# Mutating a nanobody against a Halorubraceae response regulator

The site on this response regulator from Halorubraceae posed a problem of mixed chemistry. A helix set methionine and phenylalanine side chains among charged and polar ones, while a nearby strand and loop offered backbone groups for hydrogen bonding. A binder had to cover the greasy surface without leaving polar groups stranded.

Target sequence: MRDQNESIKILHVDDEPGFADMAATFIEREDVRFNLKTVTSPDEGLQHIKTEPVDCIVSEHDMPEQTGIEFLESVRDEYTSLPFILYTGKGSETIAS

Starting nanobody: QVQLQESGGGLVQAGGSLRLSCAASGRTDSIVVTGWFRQAPGKEREFVTAINWRGDYTNYADSVKGRFTISRDNAKNTAYLQMNSLKPEDTAVYYCAGLVELSGSILSLRLYWGQGTQVTVSS

The two are predicted to dock like this:
Amino acid sequence: MRDQNESIKILHVDDEPGFADMAATFIEREDVRFNLKTVTSPDEGLQHIKTEPVDCIVSEHDMPEQTGIEFLESVRDEYTSLPFILYTGKGSETIAS
Amino acid sequence: QVQLQESGGGLVQAGGSLRLSCAASGRTDSIVVTGWFRQAPGKEREFVTAINWRGDYTNYADSVKGRFTISRDNAKNTAYLQMNSLKPEDTAVYYCAGLVELSGSILSLRLYWGQGTQVTVSS
């Protein structure tokens, strides 16, 4: 079942699906109270914030259309106190892609 | 840094089983998640499963739930993928991936990849 009223709602934003799955696996278990929702763009993130409760945002910085800092600026226009954590991610590539 | 080496791939008949291994070397104490991805020819690489470094949280793609199990042995710095009830659709190159948390004043995550191991499931 879900941990509704006692959970900490985390919005996770990362446009790279495979990296996002790995990052979510890491973030989810940093605290048992975390309830993580992953979206793949800042625009999806902004829409989510408007319709659902969010206690904290954790966002990748290196996104092509809108960086994590630009996304933070957009959030701060209406949500001046919402906690916001940036991370940077890079893959060490040893496969064809 | 971190190097990852997969092993255990091969040819197996549908319904069979394989166990893949991913041995990590280098700065292994900074790996916070180990996972498996796969890529069939002409298709996008897809997430299969991941396990955190504690071993107490696992994540599985819907297509493999109930058939695949990820585990780890921290003493050997090795993660395993037990693949049961294999189907021809599971045919792919399987890649081990390691997510590393870099120490510093900001959160930095880096993803390392192995070279891949071929799994072929014949019907």

All structures and effects on binding described here were predicted by computation, not measured. Residues are numbered sequentially along each chain, without an antibody numbering scheme. Each candidate was made from the incumbent, the best design up to that point, and compared with it. Mutated residues belong to the nanobody, and their contact partners to the target.

## Ala97Arg

Ala97, at the base of CDR3, grazed the target's Met22. With arginine there, the candidate was predicted to bind more weakly. No reliable pose emerged, but a long, charged side chain was probably a poor neighbor for the nonpolar methionine.

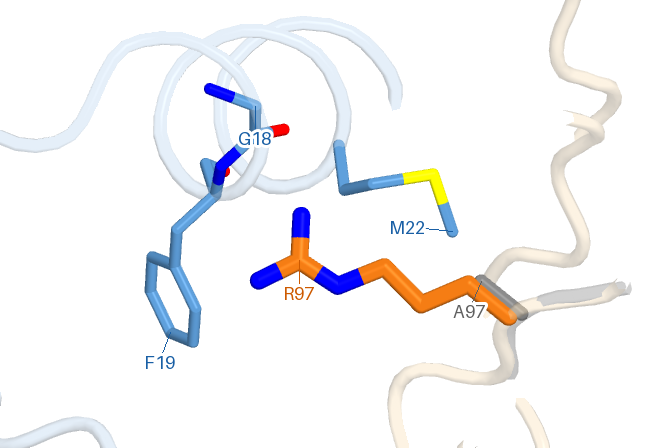
Ala97Arg laid onto the incumbent's pose near Gly18, Phe19 and Met22, with the old side chain gray, the new one orange and target residues blue. Each close-up shows one of several predicted models, with close polar atoms joined by dashes; the text goes by what most predictions agree on, which may be fewer bonds.

## Gly35Asn

Gly35 in CDR1 also made only glancing contact with target Met22. Asparagine was predicted to destabilize the complex severely, and the placement of the nanobody became uncertain. Glycine has no side chain, so it may have left room that the methionine needed.

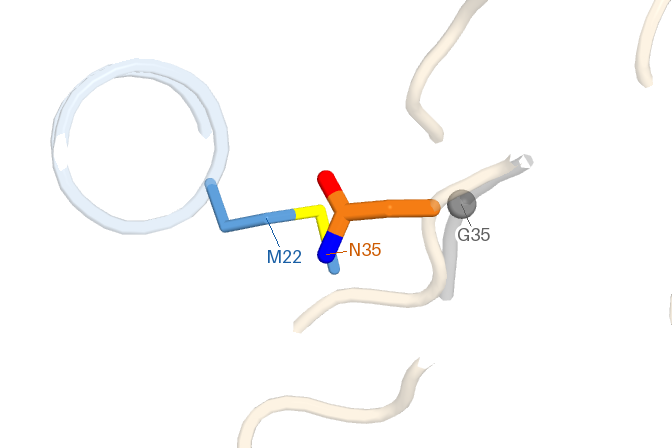
Gly35Asn laid onto the incumbent's pose beside target Met22.

## Ala97Ser and Leu99Arg

This candidate paired mutations of Ala97, at the edge of target Met22, and Leu99, which lay against Phe19 and Met22. It was far inferior by the score and had no dependable pose. Forcing a charge onto that hydrophobic patch seemed the likelier cause, although the serine could have contributed.

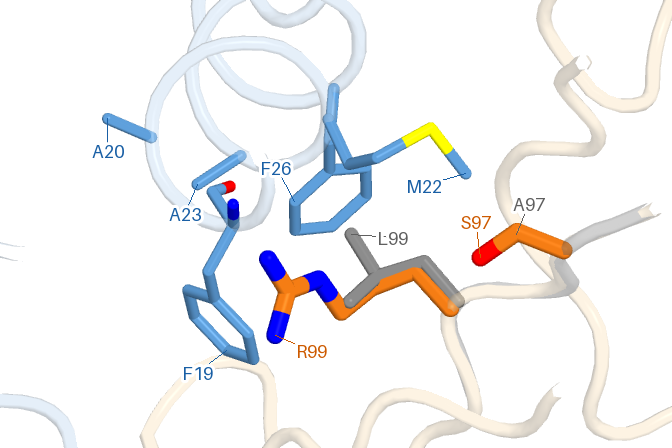
Ala97Ser and Leu99Arg laid onto the incumbent's pose near target Phe19, Met22 and Phe26.

## Leu99Ala

Here Leu99, covering target Phe19 and Met22, was shortened to alanine. Predicted binding weakened. Ala99 scarcely reached Met22, and the hydrogen bonds from nanobody Ser108 to Thr88 and from Leu111 to Lys90 disappeared. New packing by nanobody Leu107 on Phe26 and Leu109 on Ala23 apparently could not replace the lost hydrophobic bulk.

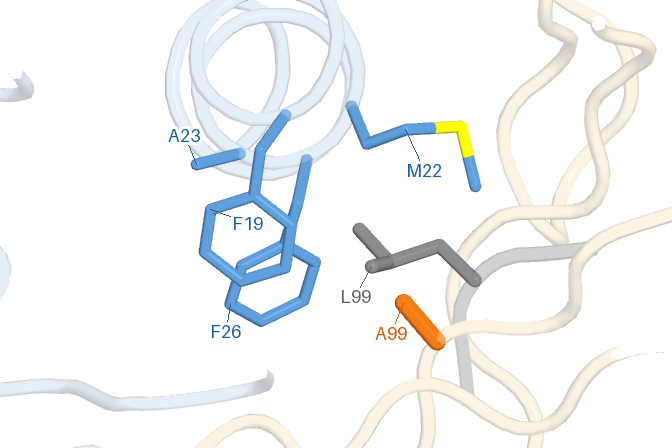
Leu99Ala with target Phe19, Met22, Ala23 and Phe26.

## Ala50Ser, Tyr57Phe and Ser108Ala

In CDR2, Ala50 rested on target Thr25, and Tyr57 on Thr25, Glu28 and Arg29. In CDR3, Ser108 hydrogen-bonded to Thr88. Mutating all three left the score about level.

Ser50 added a hydrogen bond to Thr25, Phe57 lost Arg29, and Ala108 only brushed Thr88. The CDR3 backbone bonds to Lys90 vanished, and nanobody Arg54 came near the like-charged Arg29. Gains and losses may have cancelled.

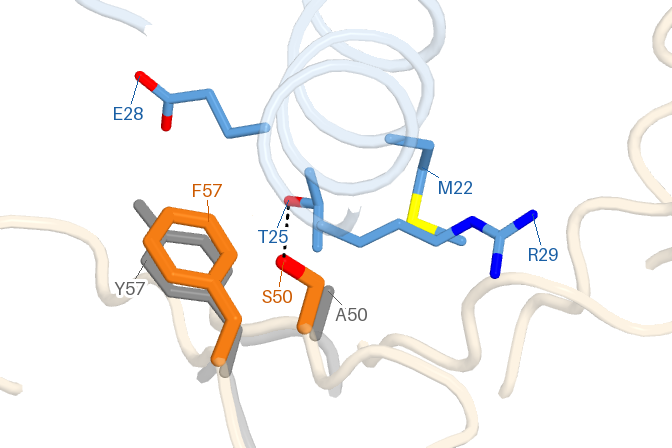
Tyr57Phe and Ala50Ser with target Met22, Thr25, Glu28 and Arg29.

## Thr34Val, Ser108Thr and Leu109Asn

Thr34 lightly touched target Met22, and Ser108 bonded to Thr88. Leu109 sat among Phe19, Phe26 and Tyr87 while its backbone paired with Thr88 and Lys90. The triple mutant was predicted to bind much more weakly, with no trustworthy pose. Placing a polar amide among aromatic rings was the leading suspect, though that mutation was not isolated.

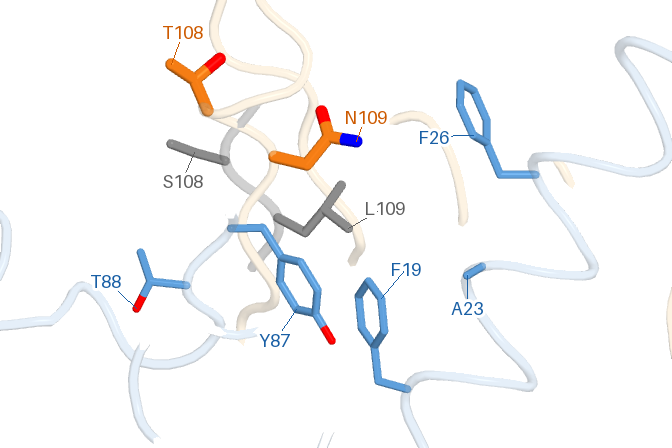
Leu109Asn and Ser108Thr with target Phe19, Phe26, Tyr87 and Thr88.

## Val32Ile, Asn59Arg and Leu99Gln

Val32 leaned on target Phe26, Asn59 skimmed Asp21 and Thr25, and Leu99 covered Phe19 and Met22. Together, the mutations were predicted to destabilize the complex.

Ile32 kept Phe26, while Arg59 formed a salt bridge with Asp21 and lay against Thr25. However, Gln99 and nanobody Leu109 both lost Phe19, and the backbone bonds to Lys90 broke. Uncovering Phe19 may have outweighed the new ion pair.

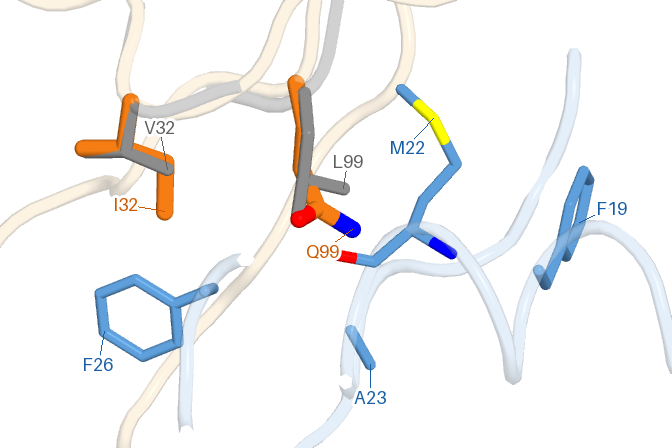
Leu99Gln and Val32Ile with target Phe19, Met22, Ala23 and Phe26.

## Gly35Ile and Tyr112Leu

Gly35 bordered target Met22, whereas Tyr112 in CDR3 had no persistent partner. This candidate was greatly inferior by the score and could not be placed with confidence. The result resembled Gly35Asn, suggesting that even a nonpolar side chain crowded position 35, although Tyr112Leu might have disturbed the loop.

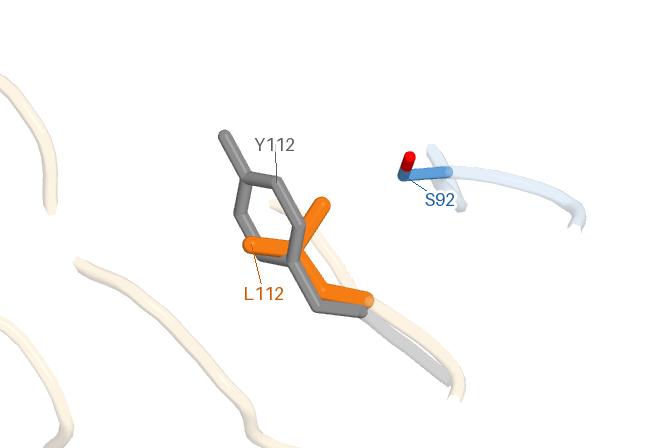
Tyr112Leu laid onto the incumbent's pose near target Ser92.

## Tyr57Pro

Proline replaced the tyrosine that spanned target Thr25, Glu28 and Arg29. Predicted binding was essentially unchanged. The backbone of Pro57 hydrogen-bonded to Arg29, nanobody Thr58 took up contact with Thr25, and framework Trp113 met Ser92. The aromatic ring seemed dispensable when other contacts could compensate.

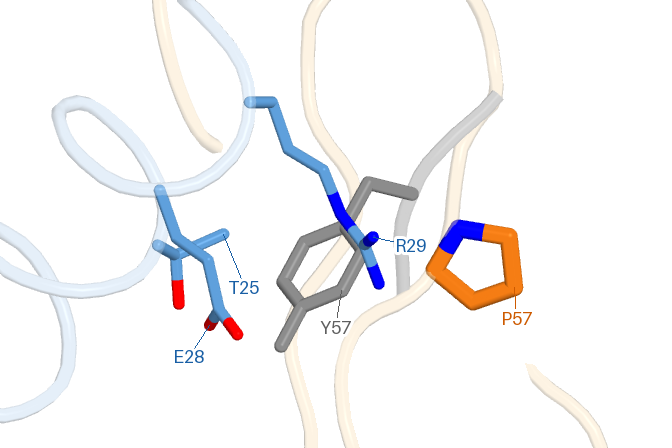
Tyr57Pro with target Thr25, Glu28 and Arg29.

## Val33Ser

Val33 in CDR1 nestled against Met22, Thr25 and Phe26 on the target helix. Serine made little difference to the score. It retained Thr25 and hydrogen-bonded to the Met22 backbone. Nanobody Asn52 gained Thr25 and Leu99 gained Ala23, while Leu109 lost Phe26. The small polar group was probably tolerated because it found a bonding partner.

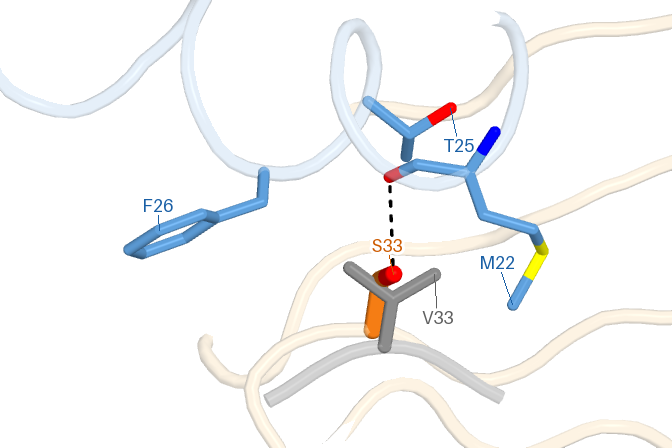
Val33Ser with target Met22, Thr25 and Phe26.

## Gly35Met

Methionine, long and flexible, was tried in place of Gly35 at the margin of target Met22. The complex was predicted to be strongly destabilized, and no convincing pose was found. With polar, branched and flexible replacements all faring badly, lack of space, or a need for glycine in the fold, seemed more plausible than polarity.

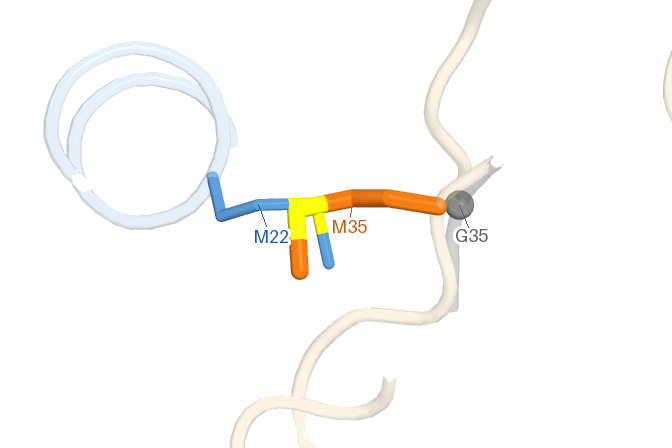
Gly35Met laid onto the incumbent's pose beside target Met22.

## Gly98Leu, Leu107Met and Ser108Gly

In CDR3, Gly98 grazed target Met22, Leu107 lay on Tyr87 with a backbone bond to Thr88, and Ser108 also bonded to Thr88. The candidate scored on a par with the incumbent.

Leu98 remained peripheral, and Met107 preserved the leucine's contacts. Gly108 hardly touched Thr88, and the backbone bonds to Lys90 were lost. Neither those bonds nor the serine hydroxyl appeared essential.

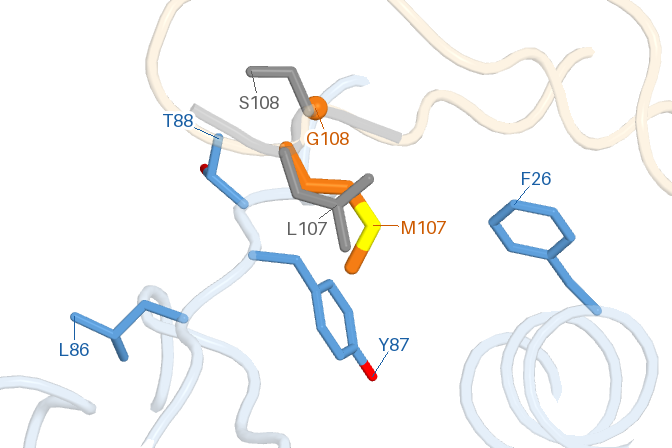
Leu107Met and Ser108Gly with target Phe26, Leu86, Tyr87 and Thr88.

## Val33Phe

Val33, seated against target Met22, Thr25 and Phe26, was enlarged to phenylalanine. Much weaker binding was predicted, and the pose was unreliable. Since serine had been tolerated, the position seemed limited by size, with too little room against the helix for a ring.

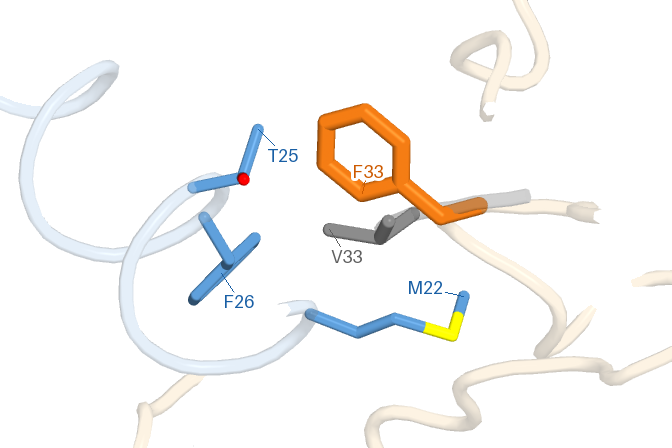
Val33Phe with target Met22, Thr25 and Phe26.

## Ser108Arg

Ser108, the hydrogen-bond partner of target Thr88, was mutated alone to arginine. This candidate was predicted to bind more tightly and became the incumbent. Arg108 packed against Thr88 instead of bonding to it, and nanobody Leu111 lost its backbone bond to Lys90. The longer side chain may have covered more surface, but the contacts did not clearly explain the gain.

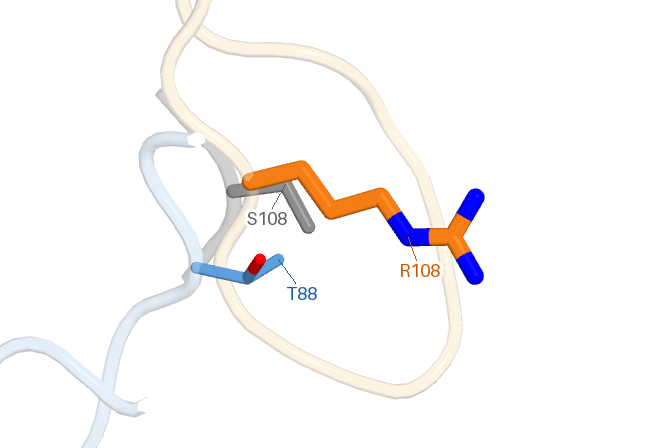
Ser108Arg beside target Thr88.

## Gly35Ser and Arg110Lys

On the Arg108 background, Gly35 was barely in reach of target Met22, and Arg110 brushed Lys90 and Glu93. The double mutant was far inferior by the score.

Ser35 and nanobody Ala97 now pressed on Met22, while Lys110 had no lasting contact. Added contact thus did not guarantee a gain. Even serine may have crowded position 35, though the lysine's share was unknown.

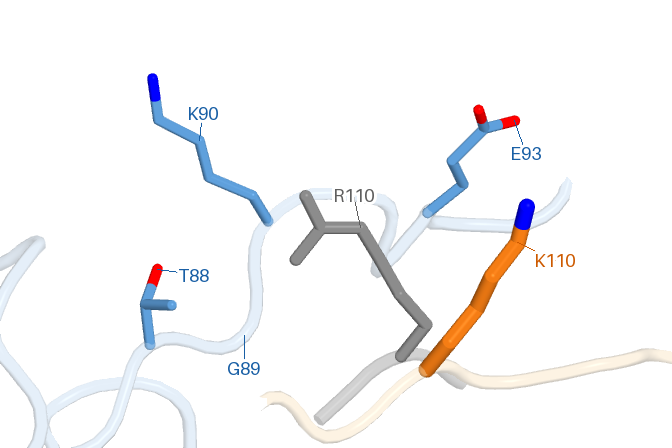
Arg110Lys with target Thr88, Gly89, Lys90 and Glu93.

## Leu99Gln

Glutamine now replaced Leu99, on target Phe19 and Met22, with no accompanying mutation. It was predicted to destabilize the complex. Gln99 kept Met22, but both it and nanobody Leu109 again lost Phe19. Taken with the alanine and arginine results, this suggested that the position needed both bulk and nonpolar character.

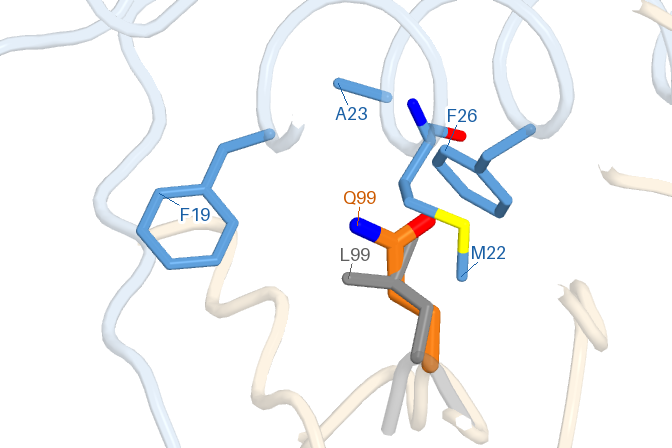
Leu99Gln with target Phe19, Met22, Ala23 and Phe26.

## Gly98Ser and Leu107Ala

Gly98 lay at the fringe of target Met22, and Leu107 combined packing on Tyr87 with a backbone bond to Thr88. The pair of mutations was superior by the score and was carried forward with Arg108.

Ser98 stayed marginal, and Ala107 gave up Tyr87 but kept the backbone bond. That bond may have mattered more than the side chain. The contacts offered no evident reason for the gain, and neither mutation could be credited alone.

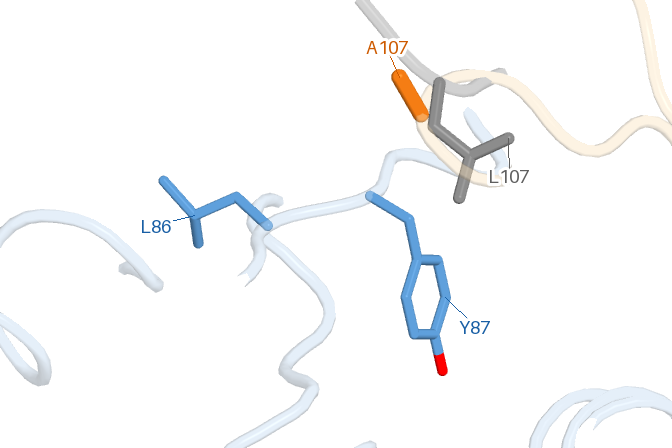
Leu107Ala with target Leu86 and Tyr87.

## Tyr57Leu, Asn59Arg and Glu101Pro

Tyr57 lay across target Thr25, Glu28 and Arg29, Asn59 skimmed Asp21 and Thr25, and Glu101 in CDR3 rested on Phe26. This combination was predicted to stabilize the complex, and all three mutations joined the incumbent.

Leu57 kept the tyrosine's partners. Arg59 stretched along Ala24 and Thr25, hydrogen-bonded to Thr25 and formed a salt bridge, this time with Glu28. Pro101 retained Phe26, while nanobody Leu111 gained Ser92 and Trp113 gained Ile95. Pairing opposite charges, removing a carboxylate from beside an aromatic ring and stiffening the loop could each have helped, but their effects were not separated.

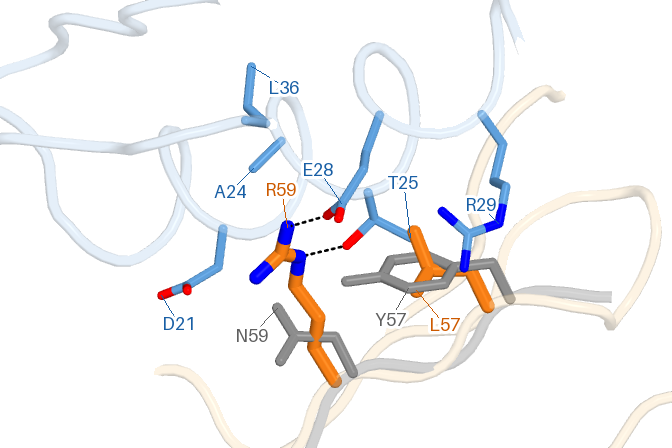
Tyr57Leu and Asn59Arg with target Asp21, Ala24, Thr25, Glu28 and Arg29.

## Leu57Met and Arg110Pro

Leu57 contacted target Thr25, Glu28 and Arg29, while Arg110 now only grazed Gly91 and Ser92. Weaker binding was predicted for this candidate, so the incumbent stood.

Met57 lost Glu28, and Pro110 had no steady partner. Nanobody Leu99 gained Phe26, but Leu109 lost Phe19, and Leu111 and Trp113 lost contacts with Ser92. Proline may have distorted this stretch of CDR3, though the methionine could also have contributed.

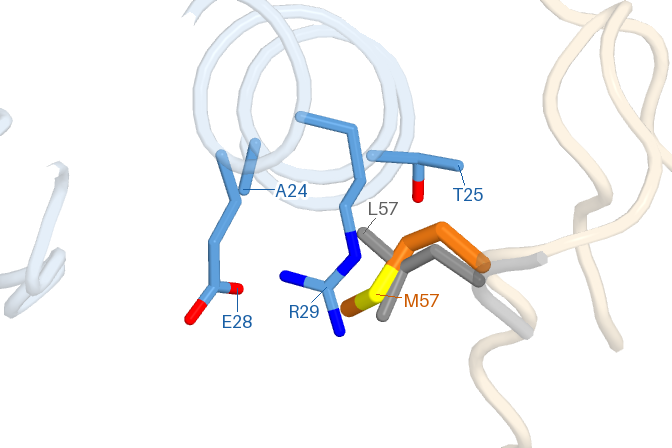
Leu57Met with target Ala24, Thr25, Glu28 and Arg29.

## The resulting design

The best design carried Tyr57Leu, Asn59Arg, Gly98Ser, Glu101Pro, Leu107Ala and Ser108Arg. It was predicted to bind far more tightly than the starting nanobody, with a confidently modelled interface.

Final sequence: QVQLQESGGGLVQAGGSLRLSCAASGRTDSIVVTGWFRQAPGKEREFVTAINWRGDLTRYADSVKGRFTISRDNAKNTAYLQMNSLKPEDTAVYYCASLVPLSGSIARLRLYWGQGTQVTVSS

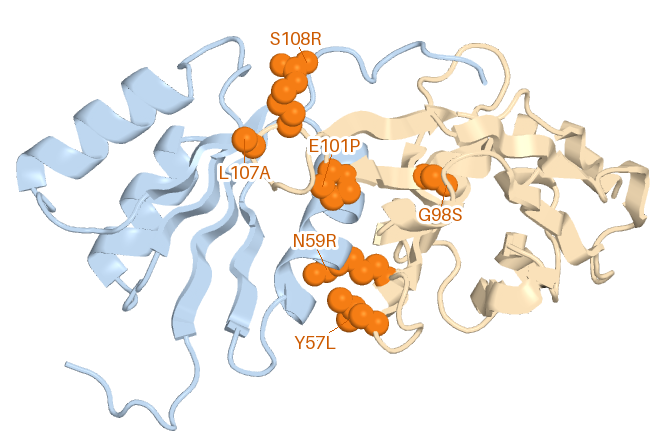
The final complex, with the target pale blue, the nanobody pale orange and side chains that differ from the start as orange spheres.

## What this target wants from a binder

The predictions favored nonpolar cover for target Phe19, Met22 and Phe26. Nanobody Leu99, Leu109 and Leu111 supplied much of it, joined by Val32, Val33, Phe37 and Pro101. The evidence was most direct for leucine at 99. Close to Met22, the predictions favored small residues: glycine at 35, alanine at 97, and valine or serine at 33.

Along the target's strand and loop, the best model used backbone hydrogen bonds from nanobody positions 107 and 109 to Thr88, with Leu111 and Trp113 bonding to Ser92 and Trp113 to Ser97. Alanine sufficed at 107, arginine was preferred to serine at 108, and the bonds to Lys90 were expendable. On the helix's polar edge, Leu57 and an Arg59 paired with target Glu28 belonged to a favored combination.

The predictions argued against any tested side chain at 35, a ring at 33, arginine at 97, and a short or polar residue at 99. Less certainly, because they came with other mutations, asparagine at 109 and proline at 110 were also best avoided.